The target was a protein tyrosine phosphatase.

Target sequence: MTASADAPFRVVFVCSGNICRSPMADVVFRHLADASGLGSRVASSSAGTGDWHVGERADHRTLEALERLGYDGSAHRARQFQYADFDRNDLVVALDRSHERVLRGWARDDDAADKIALLQSFVPDAETLDVPDPYYAGPPMFDEVLGMIERASRALFRQLEPAIRSAG

Starting binder: DEFDELFEEAQREMIRGLERDDDEGVDRILRRLKRMAESGDPEDARMYARIYTIFKILARLYRRRRRRRRR

Predicted starting complex, target first:
């Protein structure tokens, strides 16, 4: 937590509006890092490709789904992804292929492009590469999406954990 | 789980290369993984892309730590 010897691993989760899917992923990933004793070595955040909700809290249905599973998303405020986020992060995680496509269009060089990955790509047997947008759906979709995000975030964290632990 | 065991063994090999400052050897491994991730078999390509992503992060974190320790 201090400006000690090692910089933290930095990850940003990206969806469209930054009020549903990417805040879920950020909150879940932060929890996994804290639970593993790596909280001081991980800096996670989220952002949107669009600006429609900048400054807003996460969607109330997102917050309710998170709360049902014991997470707290109340600190989240929506923001738009900026080019500087490529430099500030080690990994830029898209929630679906449309987000990935926008991010790749914004990347100016191979270093930025190499940081982009799909969240579902870390799940070996994923039925789809896209986390569906729950915004226009009912509350059960928010729980389903959170379940997908939990599974994928756990897979991502498990695969990254040795690197975070050993390099820090 | 066979994948987990192979992944862990390969990751240990990467760490050893990074600890020995064998950047050329590490970069050769990363280039090979990237090429394999671009191969025609979709299931294999996804596996290699995942490994490439993780190993790229590992190398970046180690090299960043190395730079800080030399200052």
């Amino acid at each position: 937590m201090t400006a000690s010897a090692d910089a933290p691993f930095r990850v940003v989760f990206v969806c469209s509006g930054n009020i549903c899917r990417s805040p879920m992923a950020d909150v879940v990933f932060r929890h996994l890092a804290d639970a593993s004793g790596l909280g001081s070595r991980v800096a996670s955040s989220s952002a949107g490709t669009g600006d429609w909700h900048v400054g807003e809290r996460a969607d109330h249905r997102t917050l309710e789904a998170l709360e049902r599973l014991g997470y707290d998303g109340s600190a989240h405020r929506a923001r738009q992804f900026q080019y500087a986020d490529f430099d500030r992060n080690d990994l830029v995680v898209a929630l679906d292929r449309s987000h990935e496509r926008v991010l790749r269009g914004w990347a100016r060089d191979d270093d930025a492009a190499d940081k982009i990955a799909l969240l579902q790509s870390f799940v070996p047997d994923a039925e789809t590469l896209d986390v569906p947008d729950p915004y226009y759906a009912g509350p059960p979709m928010f729980d389903e999406v959170l379940g997908m995000i939990e599974r994928a975030s756990r897979a991502l964290f498990r695969q990254l954990e040795p690197a975070i632990r050993s390099a820090g | 789980d066979e994948f987990d065991e192979l992944f862990e063994e390969a990751q240990r090999e990467m760490i050893r290369g990074l600890e020995r400052d064998d950047d050329e050897g590490v970069d050769r491994i990363l280039r090979r993984l990237k090429r394999m991730a671009e191969s025609g078999d979709p299931e294999d390509a996804r596996m290699y892309a995942r490994i490439y992503t993780i190993f790229k992060i590992l190398a970046r974190l180690y090299r960043r730590r190395r730079r800080r320790r030399r200052r």

All structures and effects on binding described here were computed predictions, and none was measured.

## Variant 1: K34F

K34F replaced a lysine in the binder's second helix that formed a salt bridge with target D114. Predicted affinity fell. The phenylalanine found no lasting partner, and binder Y52 also lost its hold on D114. Weaker contact around this aspartate probably contributed, since an aromatic ring cannot pair with its charge.

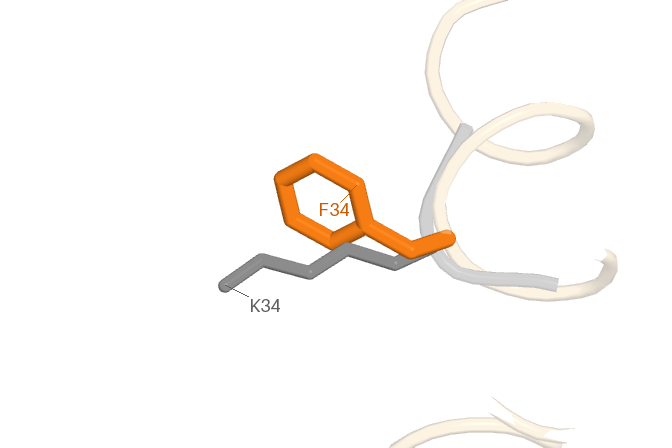
K34F, with the old binder superposed on the new pose, the old side chain gray and the new one orange; target residues, blue in these views, are too distant to be drawn. Only one of the repeated predictions is pictured each time, with dashes for its possible hydrogen bonds; a bond that most other predictions lack is treated as absent in the text.

## Variant 2: R46K and L58F

In the binder's third helix, R46 grazed target L129 and L58 rested on target A163. R46K with L58F was predicted to be neutral and was not kept. K46 had no steady contact, while F58 covered both P162 and A163, suggesting room for a larger nonpolar group. Binder K34 lost its salt bridge here too, so that loss was not always costly.

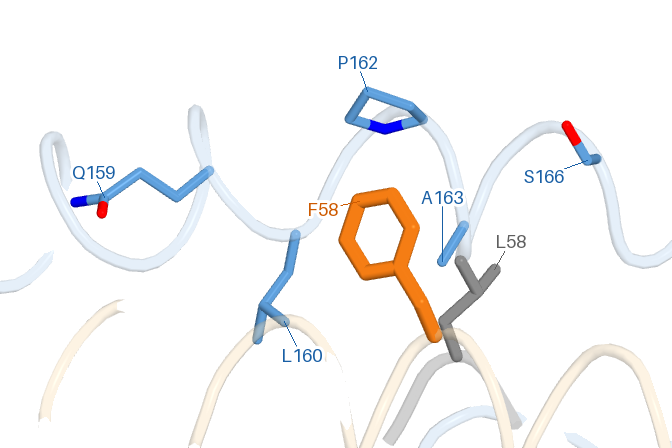
L58F beside target Q159, P162, A163 and S166.

## Variant 3: R60V, Y62F and R64M

Binder R60 hydrogen-bonded to the backbone of target D90, R64 paired with that residue's carboxylate, and Y62 lay against target S166 and A167. With all three replaced, the binder was predicted to bind much more weakly. V60 only brushed D90, M64 only brushed A7, and F62 retained S166. Removing both positive charges facing D90 was the likeliest cause, though no replacement was isolated.

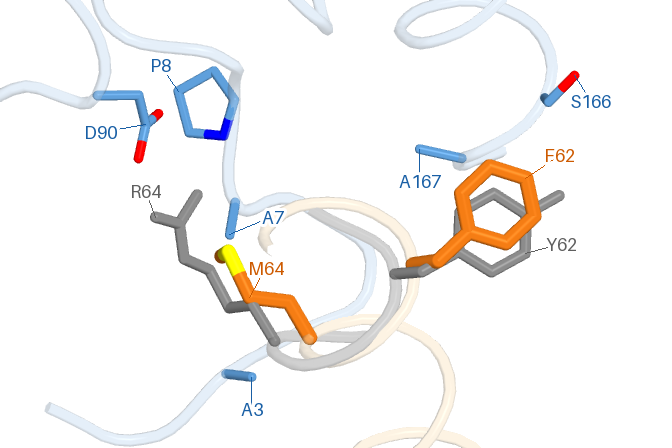
R64M and Y62F with target A7, P8, D90, S166 and A167.

## Variant 4: D4E

D4E lengthened an acidic residue in the binder's first helix that paired with target R158. Predicted affinity was essentially unchanged, and the starting design stayed. Glutamate made the same salt bridge, so either length seemed to serve.

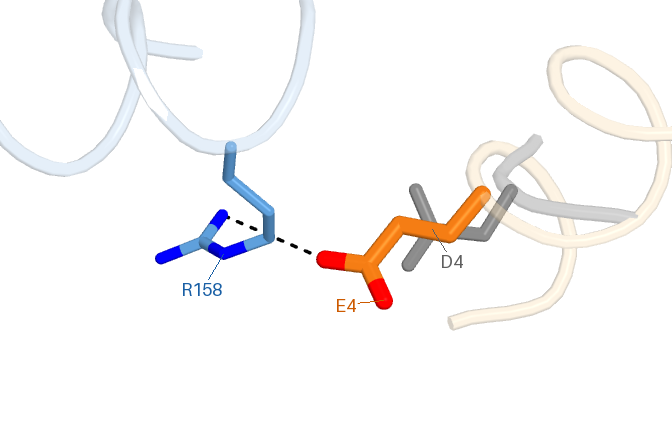
D4E next to target R158.

## Variant 5: A49R

A49R put a long, charged side chain on the binder's third helix, where alanine had no steady target contact. It was computed to be favorable, and this became the best design so far. R49 had no steady partner in this model either, and the binder's tail lost contacts with target D6 and A7. The contacts did not explain the gain.

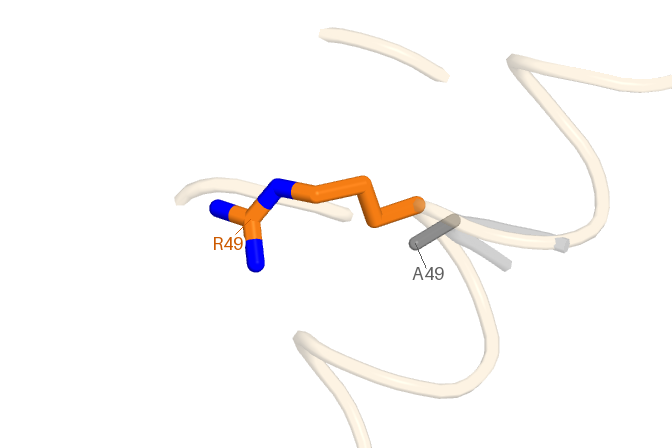
A49R, with no target residue near enough to be drawn.

## Variant 6: Y52N and Y62W

Each of these binder tyrosines both hydrogen-bonded to and lay against a target residue, Y52 with D114 and Y62 with S166. Predicted affinity fell sharply when they became asparagine and tryptophan. N52 lost touch with the target, whereas W62 rested on S166 and A167 without the hydrogen bond. Losing the ring against D114 may have mattered, but the tryptophan could have shared the blame.

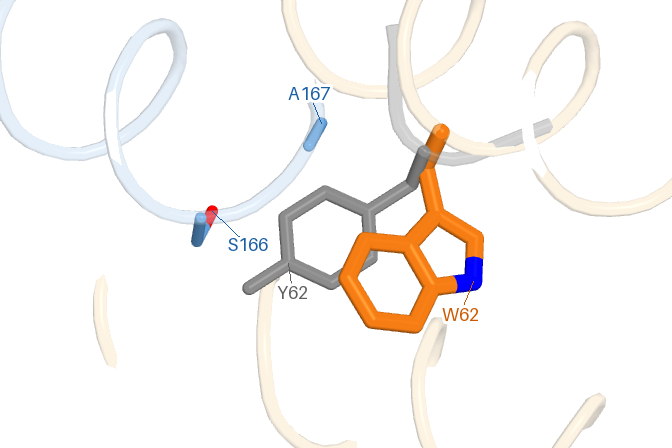
Y62W against target S166 and A167.

## Variant 7: T53I and I54V

Binder T53 skimmed target L91, A117 and F122, and I54 sat against F122, Q159 and L160. T53I with I54V was predicted to be neutral and was set aside. I53 settled onto A117, while the shorter V54 gave up F122. This largely nonpolar patch apparently tolerated a small shift of bulk.

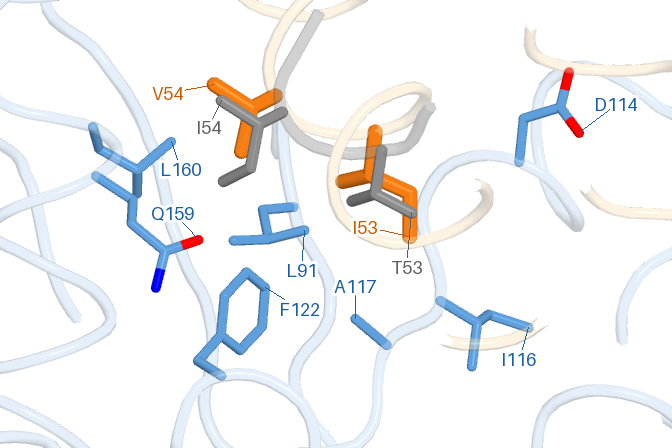
I54V and T53I among target L91, A117, F122, Q159 and L160.

## Variant 8: R60H, R65A and R68A

Binder R60 bonded to the target's D90 backbone, R65 bonded to the S166 backbone and lay on A167 and G168, and R68 grazed G168. Replacing the three arginines was computed to be unfavorable. A65 and A68 still touched target A167 and A5, respectively, but H60 hardly reached D90, and binder R64 lost its salt bridge there. Disruption around D90 was again a plausible cause.

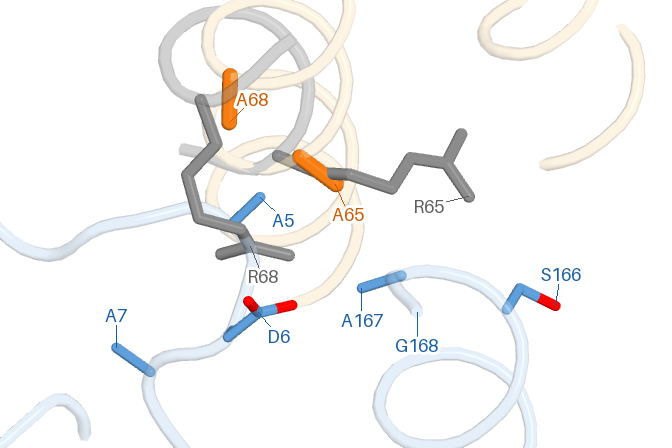
R65A and R68A near target A5, S166, A167 and G168.

## Variant 9: R65S and R68K

R65S and R68K changed the same two tail arginines, which met the target between S166 and G168, while leaving binder R60 in place. Predicted affinity held level, and the pair was not adopted. S65 hydrogen-bonded to the G168 backbone, and K68 grazed target D6. Neither position seemed to require arginine, which pointed toward R60H in the previous variant without proving it.

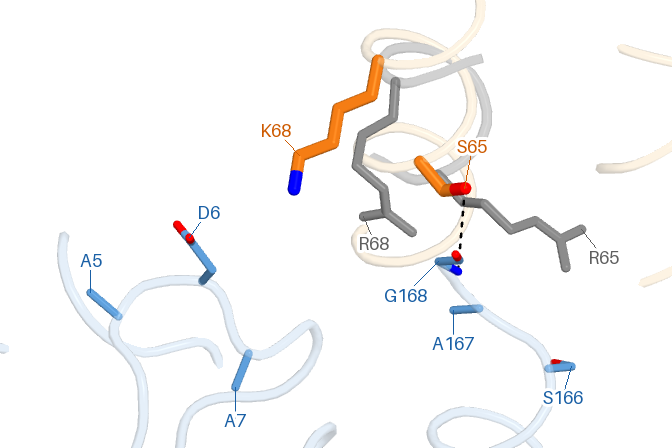
R65S and R68K near target D6, S166, A167 and G168.

## Variant 10: R64Q

R64Q removed the charge from a binder residue that formed a salt bridge with target D90. This single replacement was predicted to be strongly deleterious. Q64 made only glancing contact with D90 and K115, and binder R60 lost its bond to the D90 backbone. Glutamine is polar but cannot form an ion pair, so the charge probably anchored this part of the helix.

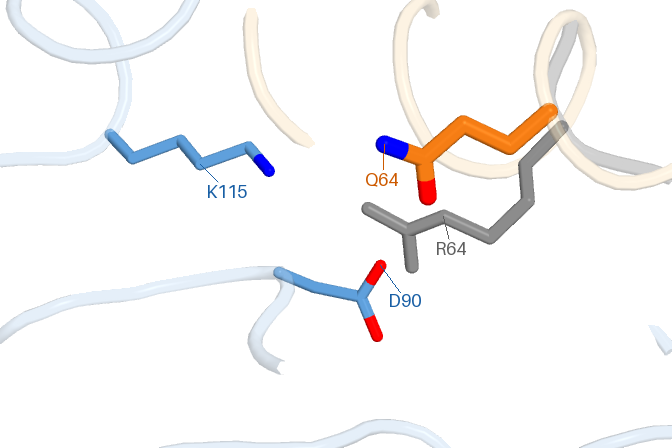
R64Q near target D90 and K115, with the old binder superposed on the new pose.

## Variant 11: I54V

I54V alone trimmed the binder side chain lying against target F122, Q159 and L160. The effect was computed to be neutral, and isoleucine stayed. Valine kept Q159 and L160, so the additional reach to F122 appeared dispensable.

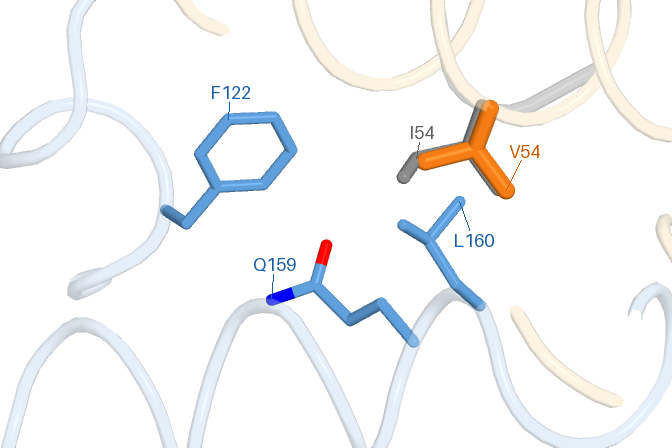
I54V with target F122, Q159 and L160.

## Variant 12: R50K, K56S and L61A

Binder R50 lay on target F122 and hydrogen-bonded to Q159 and the S121 backbone. K56 paired with target D114, and L61 rested on F9 and A167. Replacing all three left predicted affinity about the same, and none was kept. K50 preserved the S121 and F122 contacts, S56 lost its partner, and A61 touched A163. Binder R60 also lost its D90 backbone bond. New contacts, including a salt bridge from binder R46 to target E100, may have offset these losses.

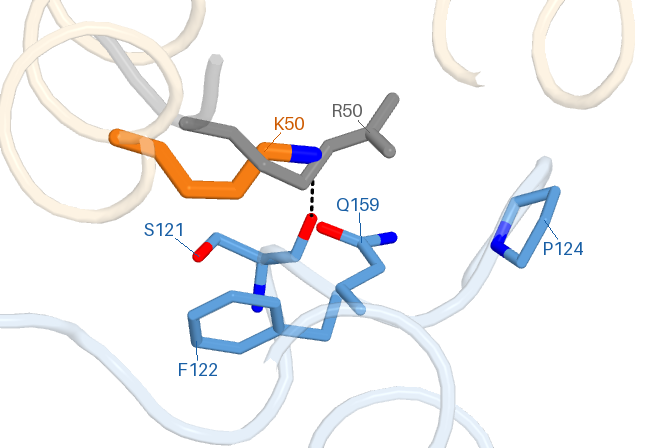
R50K beside target S121, F122 and Q159.

## Variant 13: Y52L and L61F

Y52L removed the binder ring and hydroxyl that met target D114, and L61F enlarged the residue on target F9 and A167. The variant was predicted to bind more weakly. L52 had no steady contact. F61 added P8 and D90, but binder R60 lost its D90 backbone bond, and I54 and I57 left target L160. Either the missing ring at 52 or crowding at 61 could have been responsible.

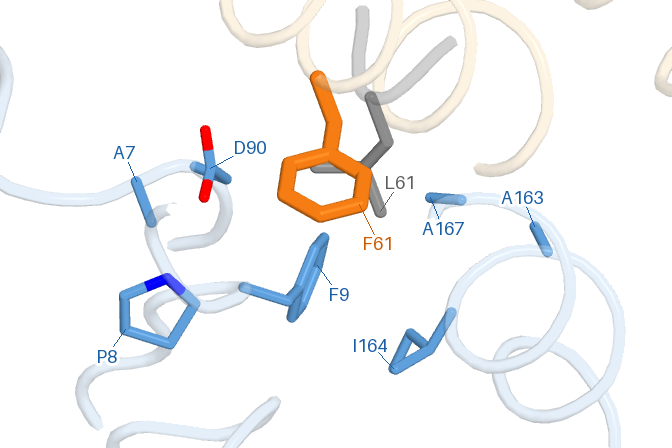
L61F among target P8, F9, D90 and A167.

## Variant 14: Q11F, Y52F and T53I

Binder Q11 touched target P162 and bonded to the Q159 backbone, Y52 engaged D114, and T53 skimmed L91, A117 and F122. With Q11F, Y52F and T53I, predicted affinity rose, giving a new best design so far. F11 covered P162 and A163, F52 stayed against D114 without a hydrogen bond, and I53 made only light contacts. Added nonpolar packing by F11 was a plausible source of the gain, though it was not isolated. At position 52, the hydroxyl appeared expendable when the ring remained.

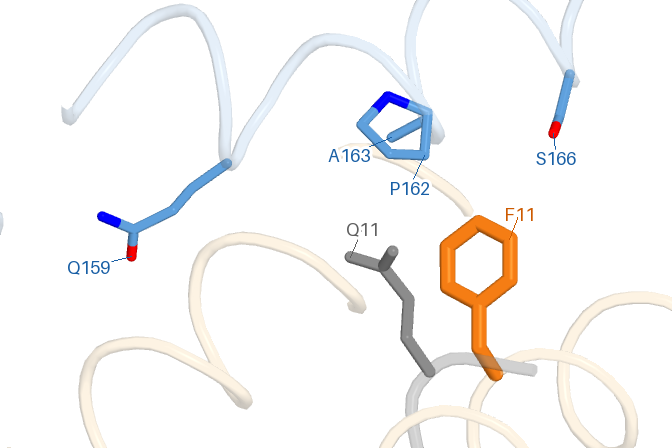
Q11F beside target Q159, P162, A163 and S166.

## Variant 15: R64K and R68K

Binder R64 paired with target D90 and bonded to the P8 backbone, while R68 grazed D6. Changing both to lysine was predicted to be neutral, so the arginines remained. K68 had no steady contact, but K64 reproduced both interactions. Alongside the methionine and glutamine results, this suggested that position 64 needed a positive charge, which either residue could supply.

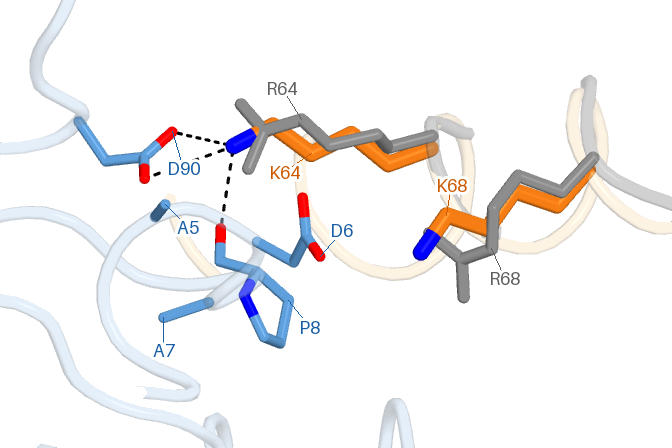
R64K and R68K with target D6, P8 and D90.

## Variant 16: F11I, R50G and L58E

Binder F11 covered target P162 and A163, R50 met F122 and Q159, and L58 lay on A163. The three replacements together were computed to be unfavorable. I11 lost contact, G50 scarcely touched F122, and E58 put a carboxylate against the nonpolar A163. Lost packing, a poorly placed charge and glycine's tendency to loosen helices could each have contributed.

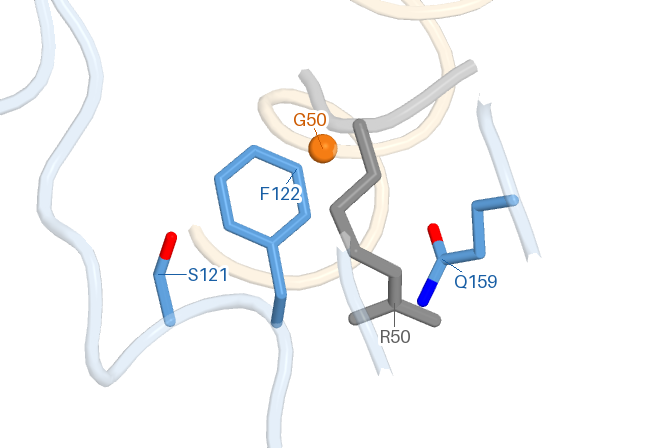
R50G near target S121, F122 and Q159.

## Variant 17: E8R and F55L

Neither E8, in the binder's first helix, nor F55, in its third, had a steady target contact. E8R with F55L was predicted to be beneficial and was carried forward as the best design so far. The new residues also lacked steady contacts. Binder K56 gained packing against target D114, while Y62 left S166 and A167. An indirect effect on helix packing or charge was possible, but the contacts offered no clear explanation.

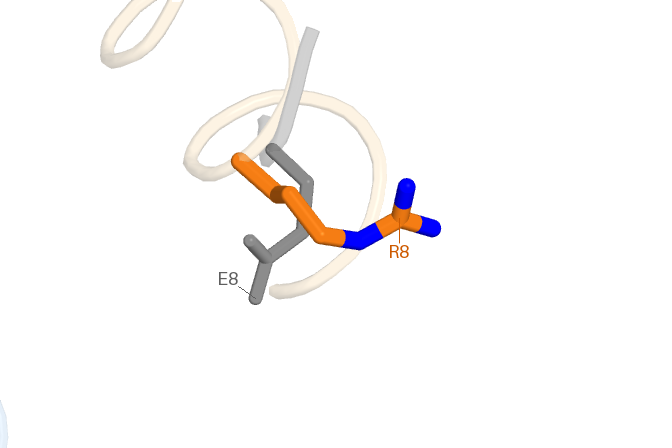
E8R, with no target residue within drawing distance.

## Variant 18: R50S and R60K

Binder R50 engaged target S121, F122 and Q159, and R60 held both the backbone and carboxylate of target D90, close to the like-charged K115. Predicted affinity fell with R50S and R60K. S50 lost the bond to Q159, and K60 kept the salt bridge but not the backbone bond. Both bonds had also vanished in neutral variant 12, so they were at most a partial explanation. A long side chain at 50 and arginine's broad charged group at 60 may simply have fitted better.

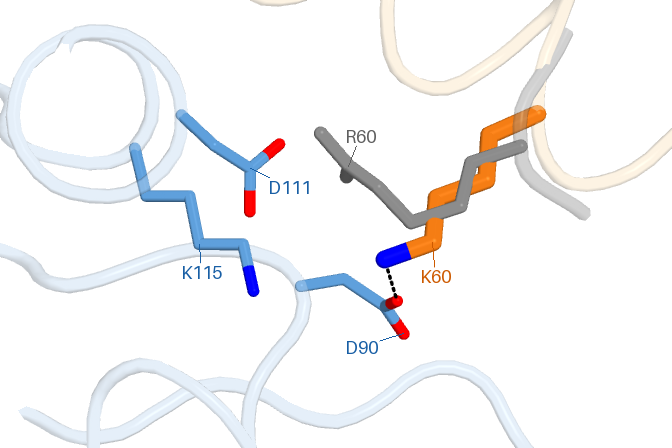
R60K with target D90, D111 and K115.

## Variant 19: I15M, R49Y and L61H

Binder I15 grazed target S166, and L61 lay on P8, F9 and A167. R49 by now hydrogen-bonded to the target backbone at A113 and I116, near R104. Replacing the three was predicted to be deleterious. M15 had no steady contact, and Y49 kept both backbone bonds. H61 left the nonpolar patch to bond with D90, while binder R60 lost its backbone bond there. As with phenylalanine, a ring at 61 may have disturbed the D90 site, although it was never tested alone.

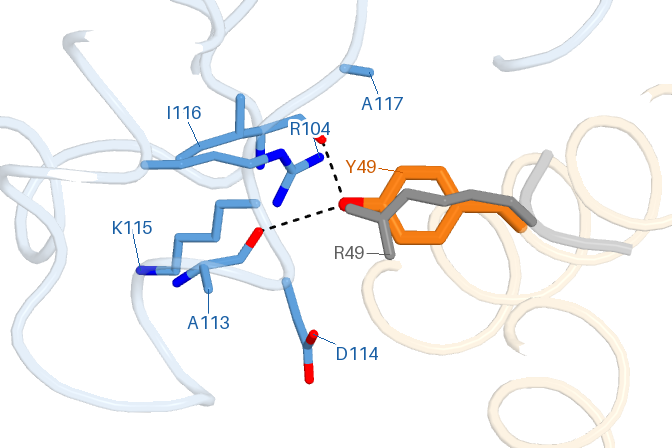
R49Y beside target R104, A113, I116 and A117.

## What the predictions favored

The best design overall was variant 17, which carried E8R, Q11F, A49R, Y52F, T53I and F55L. It was predicted to bind much more tightly than the starting binder, with a confidently modelled interface.

Final binder: DEFDELFREAFREMIRGLERDDDEGVDRILRRLKRMAESGDPEDARMYRRIFIILKILARLYRRRRRRRRR

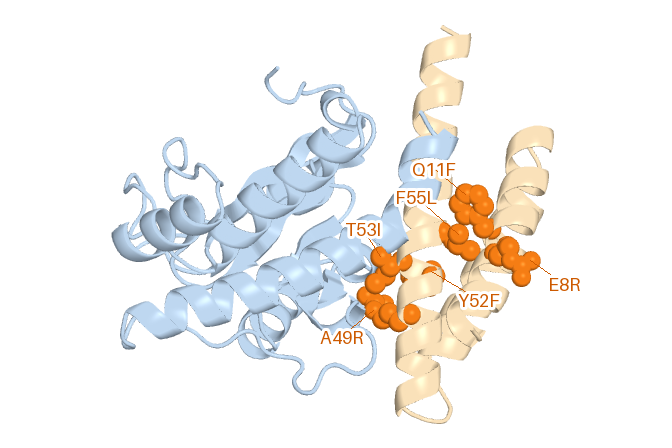
The final complex, with the target pale blue, the binder pale orange and the side chains that differ from the start as orange spheres.

Most clearly, the predictions favored positive charge facing target D90: arginine or lysine at binder position 64, and probably arginine at 60. Around target D114, they favored binder K34 and an aromatic ring at 52, with K56 adding a salt bridge that seemed less essential. Arginine improved on alanine at binder position 49 and ultimately reached the target backbone at A113 and I116. A long, basic residue at 50 suited target S121 and F122.

Nonpolar binder residues carried much of the remaining modelled interface: F11 on target P162, I54 on Q159, I57 on F9 and L91, L58 on A163, and L61 on P8, F9 and A167. Binder positions 4, 54, 65 and 68 tolerated the conservative or small polar replacements tried, while gains involving 8 and 55 remained unexplained.

The predictions argued most directly against an uncharged residue at binder position 64 and phenylalanine at 34. Less certainly, because these came in combinations, they disfavored very short side chains at 50, loss of the ring at 11 or 52, an acid at 58, rings at 61 and replacement of Y62.